User: The target is low molecular weight protein arginine phosphatase from Bacillota bacterium.

Target sequence: MNNQTKSREENPLKVLFVCTGNTCRSPMAQAIAEKLQSEQAQLPSIEYCSAGLAAFAGESISPLAVQVLSELDIDFSQHRAHRLTSEMLAQADLILTMTNAQRNALLELDDSQIAKTFVLNRYINAEPVDIADPFGGSEETYRQTANQLHNSIGDLLEKFKNSLAQD

Starting minibinder: PVDKRALLLMEILRFHVEEGDVEIARAIVREFLEREREARERGEPDPELDRLVEEAVRLYAEMAR

Predicted structure:
């Protein structure tokens, strides 16, 4: 008699990145997090998602974001914008906005998830707290944003490794 | 093995304790207590969860007085 509860794939932790349109900063954050996660054997299963407070669902990721991500060996060209929903907020284990203003706007619309909603750079104790909007900027502006996100997401994953490791 | 959600919840609690968010911290501690209760009701006591619950209660008690 062997009704094994074989190790089933545990539901991954869900981390939700939020910006305004979900075409620049938050999809770049998601893409970078997925890349860095795939390079880390000791991290637990974490699923990264992104959405926008005022996104037009189905809108393509910015071509410049696709380009600078490809320079990091990341193909995120198929990303389509998701509008932030109450279900996404409820299902996320951690919600990370790109700016203070975005966090405030999210909580003015729905403060039921305040305990798990943070500005990314405040959560990891990094500065500047806000990640500037590259929209309308040059390729170099997008590259600077990608580099900033790469550093911040690296620190985030290190925080996960330190806090989610078992003794 | 320790539930990774419980570990993340502990990290979130530490953040709020440091920020002085008393009401949020209390709600998180209640969540820890509920998880401990549920595990015992299933007949699946979890010593690592129990240790996290004990720590969560201690952190809250220190911030609340």
């Amino acid at each position: 008699m062997n009704n094994q509860t074989k190790s089933r794939e545990e539901n991954p932790l869900k981390v939700l990145f939020v910006c305004t349109g979900n075409t620049c900063r938050s999809p770049m954050a998601q893409a970078i997090a997925e890349k860095l996660q795939s390079e880390q054997a000791q991290l637990p299963s974490i699923e990264y998602c992104s959405a926008g407070l005022a996104a037009f669902a189905g809108e393509s990721i910015s071509p410049l974001a696709v380009q600078v991500l490809s320079e990091l060996d990341i193909d995120f060209s198929q990303h389509r914008a998701h509008r932030l929903t109450s279900e996404m907020l409820a299902q996320a284990d951690l919600i990370l906005t790109m700016t203070n203003a975005q966090r405030n706007a999210l909580l003015e619309l729905d403060d039921s998830q305040i305990a798990k909603t943070f500005v990314l750079n405040r959560y990891i104790n990094a500065e500047p707290v806000d990640i500037a909007d590259p929209f309308g900027g040059s390729e170099e502006t997008y590259r600077q944003t990608a580099n900033q996100l790469h550093n911040s997401i690296g620190d985030l994953l290190e925080k996960f490794k330190n806090s989610l490791a078992q003794d | 093995p320790v539930d990774k959600r419980a570990l993340l919840l502990m990290e979130i609690l530490r953040f709020h304790v440091e920020e002085g968010d008393v009401e949020i911290a209390r709600a998180i501690v209640r969540e820890f207590l509920e998880r401990e209760r549920e595990a015992r009701e299933r007949g699946e006591p979890d010593p690592e969860l129990d240790r996290l619950v004990e720590e969560a209660v201690r952190l809250y008690a220190e911030m609340a007085r």

All structures and outcomes here are model predictions, not experimental results.

What is the verdict on K4Q with E11L: tighter, looser or the same binding?

Expert: About the same, by prediction, so the starting design remains the current lead. In the binder's first helix, Gln4 loses Lys4's hydrogen bond to the backbone of target Asn11 and rests against target Leu13 and Pro44. Leu11 gives up Glu11's salt bridge to target Lys159 but still touches it and Ser163. Neither polar contact seems essential.

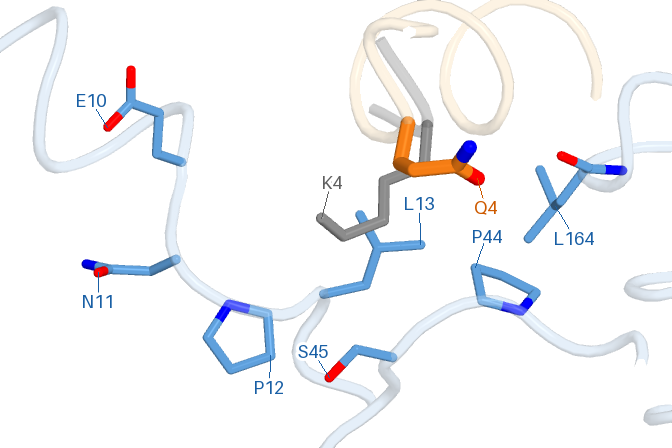
K4Q near target Asn11, Pro12, Leu13 and Pro44, with the old side chain gray, the new one orange and target residues blue. Each close-up shows one of several predicted models, with close polar atoms joined by dashes; a bond that most other predictions lack is treated as absent in the text.

User: Can the E11I mutant out-bind the current lead?

Expert: No, it is predicted to fall far short. Ile11 touches target Ser163 and Leu164 but leaves Lys159. Leucine also lacks the salt bridge, so the likelier problem is shape: isoleucine branches next to the backbone and may fit this helical position poorly.

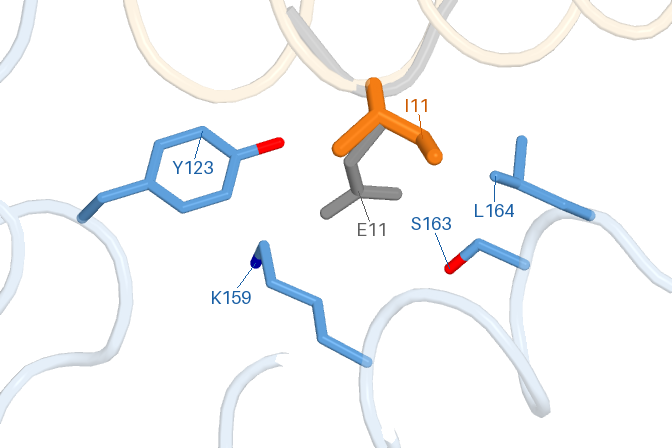
E11I near target Lys159, Ser163 and Leu164.

User: Do R5L and E11V strengthen or weaken the complex?

Expert: They weaken the modelled complex greatly, leaving no reliable placement for the binder. Leucine cannot reproduce binder Arg5's salt bridge to target Asp93 or its hydrogen bonds to the backbone of target Asn11 and Pro12. Valine branches like isoleucine, so either change could be responsible.

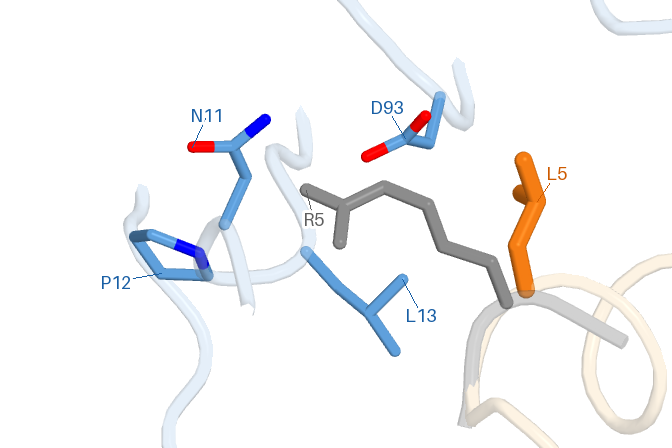
R5L near target Asn11, Pro12, Leu13 and Asp93.

User: Does I24S bring about stronger binding?

Expert: Yes, stronger binding is predicted, and this becomes the current lead. In the second helix, Ile24 lies against target Ile114 and Ala115, while Ser24 touches only Ala115. Binder Glu31 gains a salt bridge to target Lys116, although binder Lys4 loses its hold on target Asn11 and Pro12. The smaller side chain may let this helix settle more favorably.

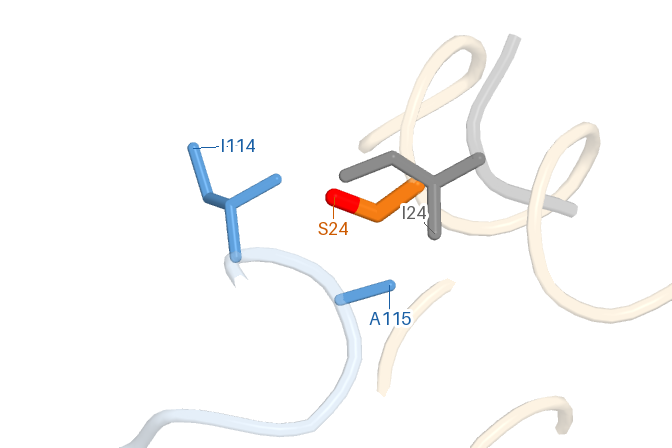
I24S beside target Ile114 and Ala115.

User: Is P1G expected to enhance or reduce affinity?

Expert: It is expected to do neither, so Pro1 stays. Neither proline nor glycine makes lasting contact with the target from this tip of the binder.

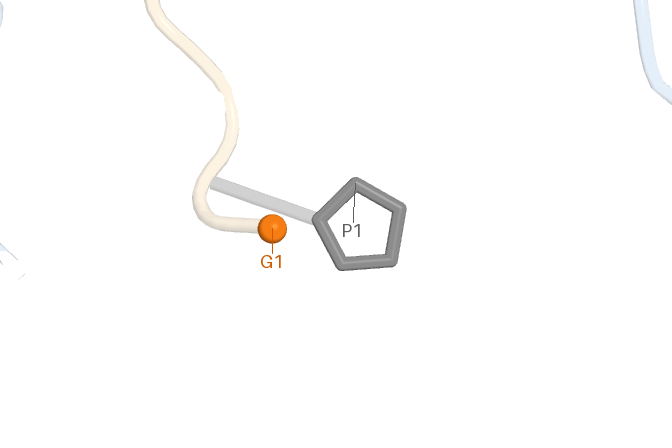
P1G, with no target residue close enough to draw.

User: Is binding tighter, looser or the same with A27S?

Expert: The same, as computed. Both side chains only graze target Ala115 from the second helix, and the added hydroxyl finds no evident partner. Ala27 stays.

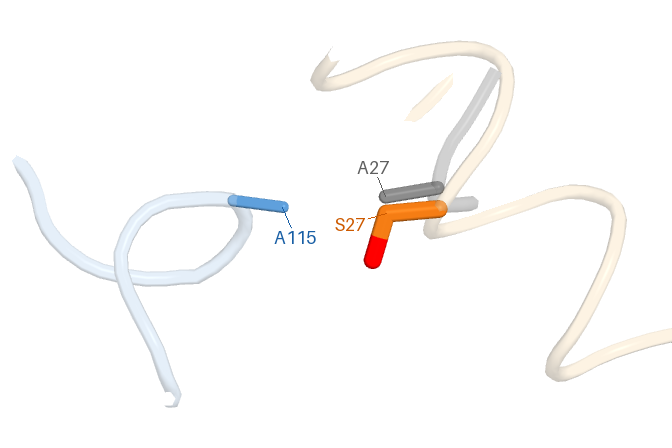
A27S beside target Ala115.

User: Can a mutant with I12L and F15L beat the current lead?

Expert: No, its predicted binding falls short. In the first helix, Ile12 touches target Leu94 and Phe118, whereas Leu12 meets target Lys116, Phe118 and Tyr123. Leu15 keeps Phe15's contacts with target Phe118 and Tyr123 but loses Arg122, and binder Glu31 loses its salt bridge. A ring may suit this aromatic patch better, though the two changes are not separated.

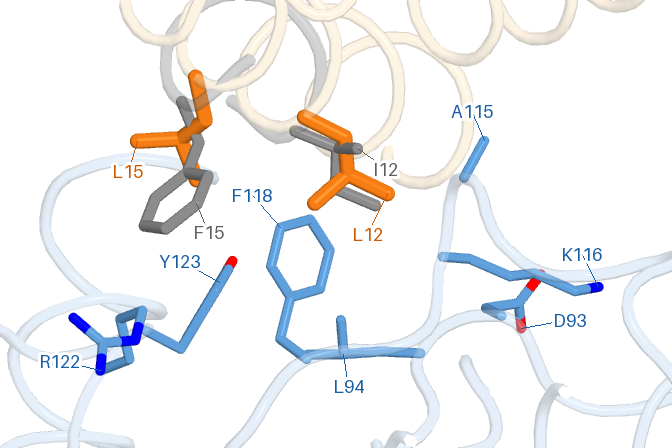
I12L and F15L among target Leu94, Lys116, Phe118, Arg122 and Tyr123.

User: Is the complex strengthened or weakened by R5F with F15H?

Expert: Greatly weakened, in the prediction. Phe5 lies along target Arg8, Asn11, Pro12, Leu13 and Asp93, but without arginine's salt bridge and hydrogen bonds. His15 leaves target Arg122 and hydrogen-bonds to target Lys159 and the Tyr123 backbone. The new bonds apparently cannot offset the losses, but neither change can be singled out.

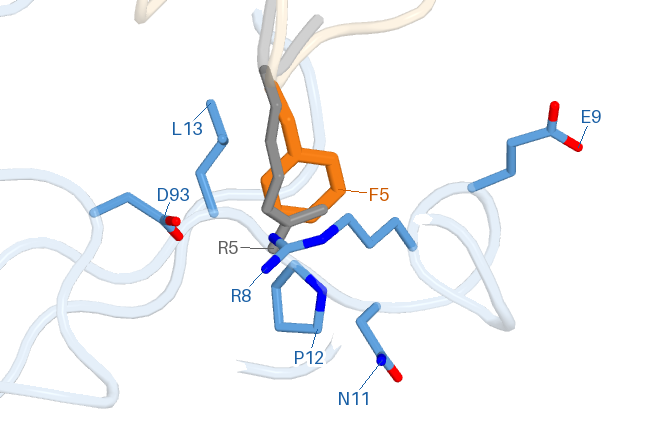
R5F near target Arg8, Asn11, Pro12, Leu13 and Asp93.

User: Does L7K produce stronger binding?

Expert: No, computed binding roughly matches the current lead, which keeps Leu7. From the first helix, Lys7 preserves the contact with target Leu164, plausibly through its long carbon chain. It also hydrogen-bonds to the backbone of target Ala165, with no net benefit.

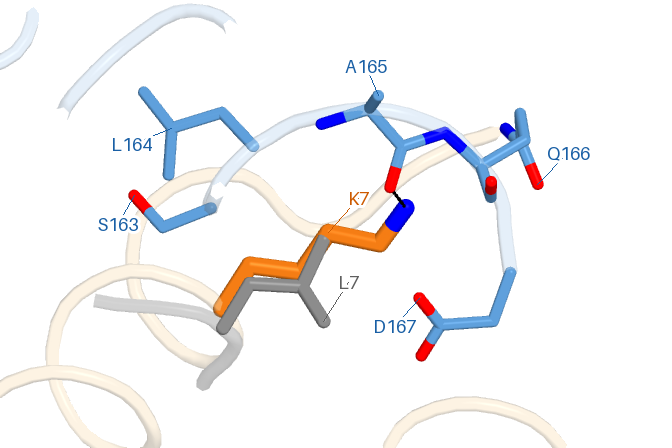
L7K beside target Leu164 and Ala165.

User: Should L8D with E11D raise or lower affinity?

Expert: The pair is expected to lower it sharply, and no dependable bound arrangement emerges. In the current lead, Leu8 rests on target Leu13 and Asp93, and Glu11 on target Ser163. Asp8 would bring a negative charge against a hydrophobic residue and another acid, and aspartate also favors helices poorly. Both changes may contribute.

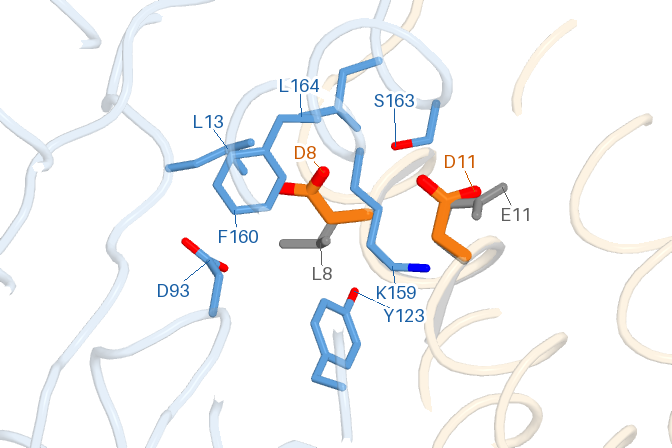
L8D and E11D laid onto the earlier design's pose, near target Leu13, Asp93, Lys159 and Ser163.

User: What is the verdict on E11A?

Expert: About the same predicted binding, so Glu11 stays. Glutamate lies against target Ser163, while alanine merely brushes it and Tyr123. This position seems to contribute little, which suggests that isoleucine fares badly because of what it introduces.

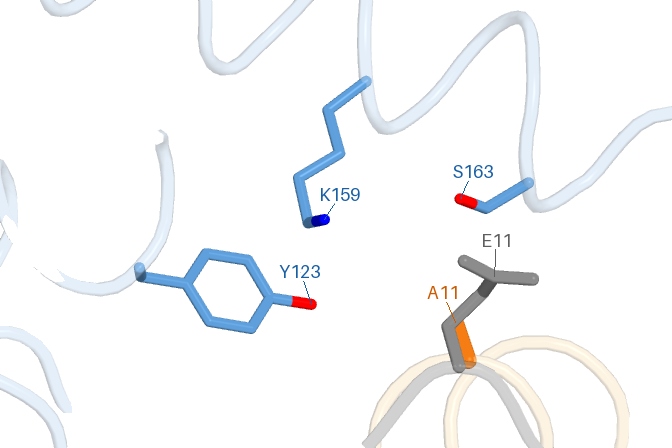
E11A near target Tyr123, Lys159 and Ser163.

User: Can K4F with L7F out-bind the current lead?

Expert: No, it falls short in the prediction. Phe4 keeps Lys4's contacts with target Leu13 and Pro44 and adds Ile46, Phe160 and Leu164. However, Phe7 trades target Leu164 for Asp167, and binder Val2 stops resting on target Gln166. Extra hydrophobic contact at one position may come at its neighbors' expense.

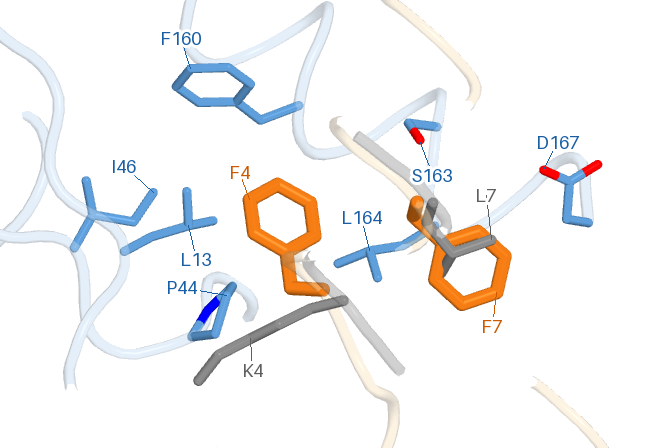
K4F and L7F among target Leu13, Pro44, Ile46, Phe160, Leu164 and Asp167.

User: Does F15E strengthen or weaken the complex?

Expert: It weakens the modelled complex. Glu15 still touches target Phe118 and Tyr123 and gains a salt bridge to target Lys159, but loses Arg122. A charge pair appears to be a poor substitute for a broad nonpolar ring here, consistent with the mutants carrying leucine or histidine.

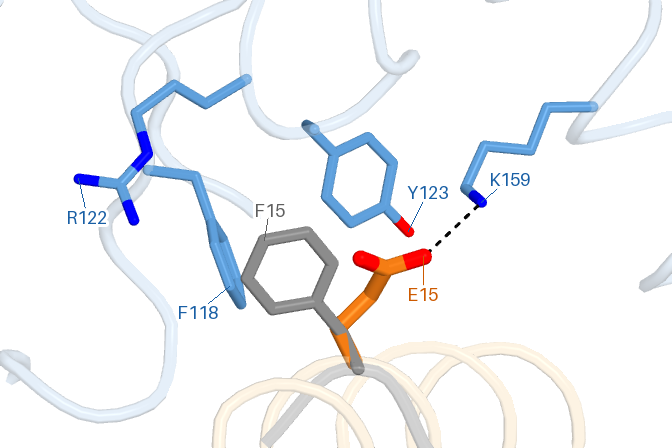
F15E near target Phe118, Arg122, Tyr123 and Lys159.

User: Does E31A lead to stronger binding?

Expert: No, predicted binding is about level, and the change is dropped. Alanine removes the second helix's salt bridge to target Lys116 and makes no lasting contact itself. That bridge is therefore unlikely to explain the gain from I24S.

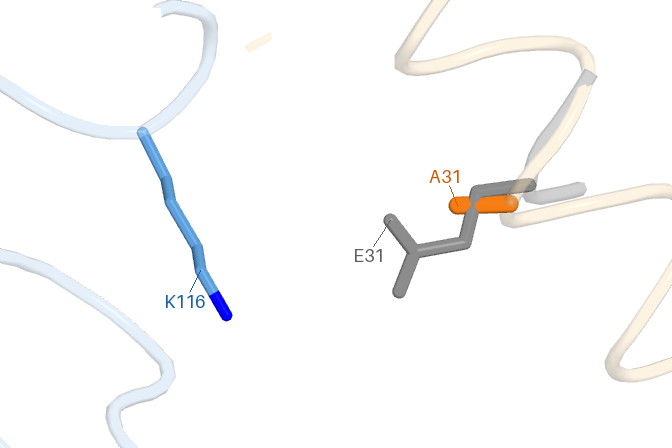
E31A near target Lys116.

User: Is E31T expected to be affinity-enhancing or affinity-reducing?

Expert: Expected to be neither, so Glu31 stays. Threonine also gives up target Lys116, and binder Val2 loses its packing against target Gln166. Again the bridge looks dispensable, perhaps because water serves the separated charges about as well.

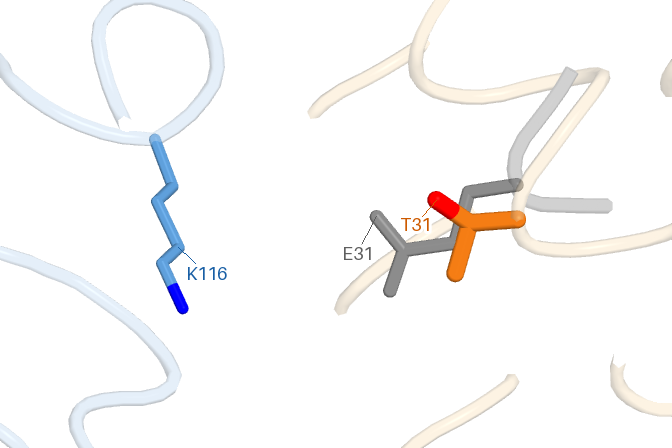
E31T near target Lys116.

User: Do K4P and E23R give tighter, looser or the same binding?

Expert: Tighter, by prediction, and both join I24S in the current lead. Pro4 keeps target Pro44 but loses Leu13, while binder Leu7 gains target Gln166. Neither Glu23 nor Arg23, in the second helix, steadily touches the target. The contacts do not clearly explain the gain. Proline may stabilize the start of the first helix, or the altered charge may help.

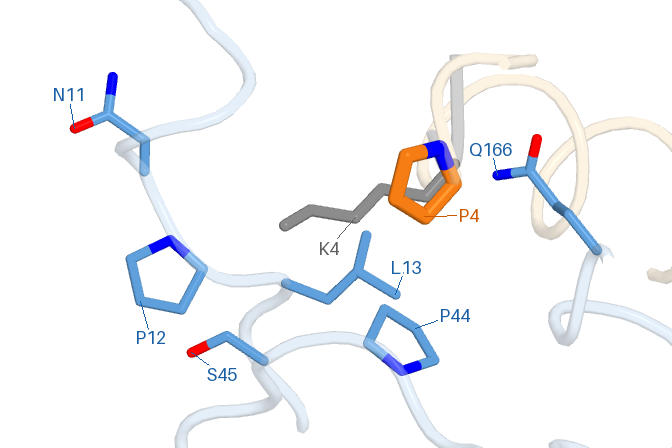
K4P near target Leu13, Pro44 and Gln166.

User: Can A6S with I12M bind better than that?

Expert: No, the prediction is a tie, and neither is kept. Binder position 6 stays off the target. Met12 retains Ile12's contact with target Phe118 and reaches Lys116, which loses its bridge to binder Glu31. Binder Leu8 gains target Leu94. A flexible hydrophobic side chain seems acceptable at position 12.

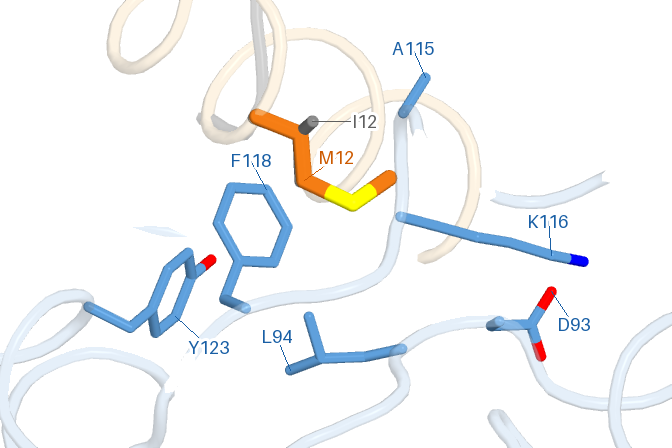
I12M near target Leu94, Lys116 and Phe118.

User: Do I28L and R42K make the complex stronger or weaker?

Expert: Weaker, as modelled. Both sit in the second helix. Leu28 touches target Ala115 just as Ile28 does, and Lys42 no longer has Arg42's close approach to the positive target Arg8. Relieving that repulsion might be expected to help, so the contacts leave this loss unexplained.

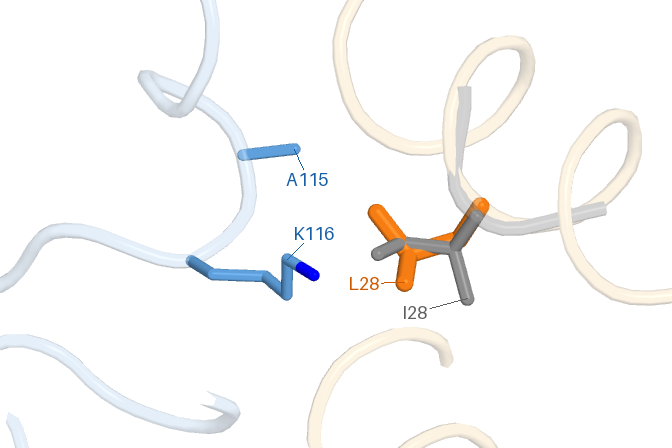
I28L beside target Ala115 and Lys116.

User: Does L7K with R35E bring about stronger binding?

Expert: No, predicted binding weakens. Lys7 keeps target Leu164 and bonds to the Ala165 backbone, but loses Leu7's contact with target Gln166. In the second helix, Glu35 turns a like-charge encounter with target Arg8 into a salt bridge. L7K alone is neutral in an earlier lead, but Leu7 lacks the Gln166 contact there, so either change could carry the cost.

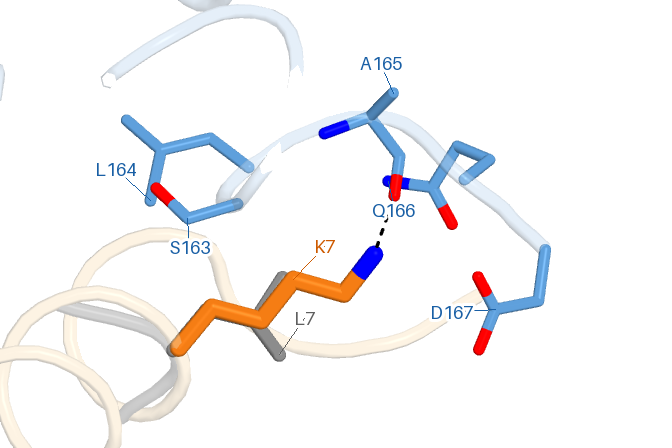
L7K near target Leu164, Ala165 and Gln166.

User: Which design is best overall?

Expert: The one carrying K4P, E23R and I24S, which is predicted to bind far better than the start, with a confidently modelled interface.

Its sequence: PVDPRALLLMEILRFHVEEGDVRSARAIVREFLEREREARERGEPDPELDRLVEEAVRLYAEMAR

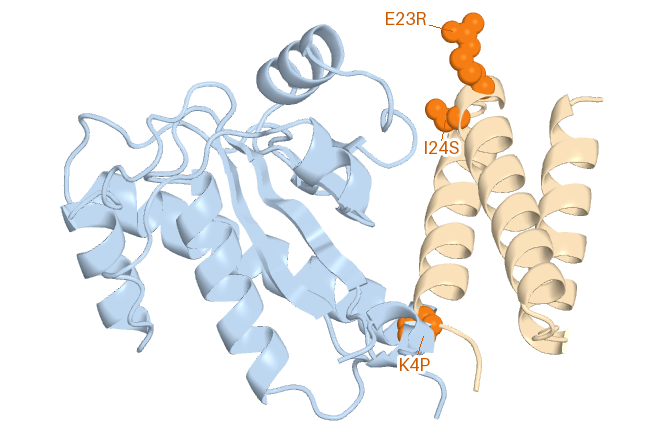
The final complex, with the target pale blue, the binder pale orange and the side chains changed by K4P, E23R and I24S as orange spheres.

User: What does this target want from a binder?

Expert: The predictions favor an interface carried mainly by the first helix. Binder Arg5 supplies a positive charge for target Asp93 and hydrogen bonds for the target backbone at Arg8, Asn11 and Pro12. Binder positions 8 and 12 suit hydrophobic side chains: leucine at 8, and isoleucine or methionine at 12. Binder Phe15 covers target Phe118, Arg122 and Tyr123. Of these positions, only 15 is changed alone, so the others are less certain. Binder His16 bonds to the backbone of target Ala115 but is never varied.

The predictions also favor serine over isoleucine at binder position 24, and Pro4 together with Arg23. Positions 1, 27 and 31 tolerate the changes tried, and position 11 accepts glutamate, alanine and apparently leucine.

They disfavor isoleucine at 11 and glutamate at 15. From paired changes, they also caution against replacing Arg5, aspartates at 8 and 11, phenylalanines at 4 and 7, and I28L with R42K. Added salt bridges and hydrogen bonds bring no reliable gain in predicted binding, especially where existing packing is lost.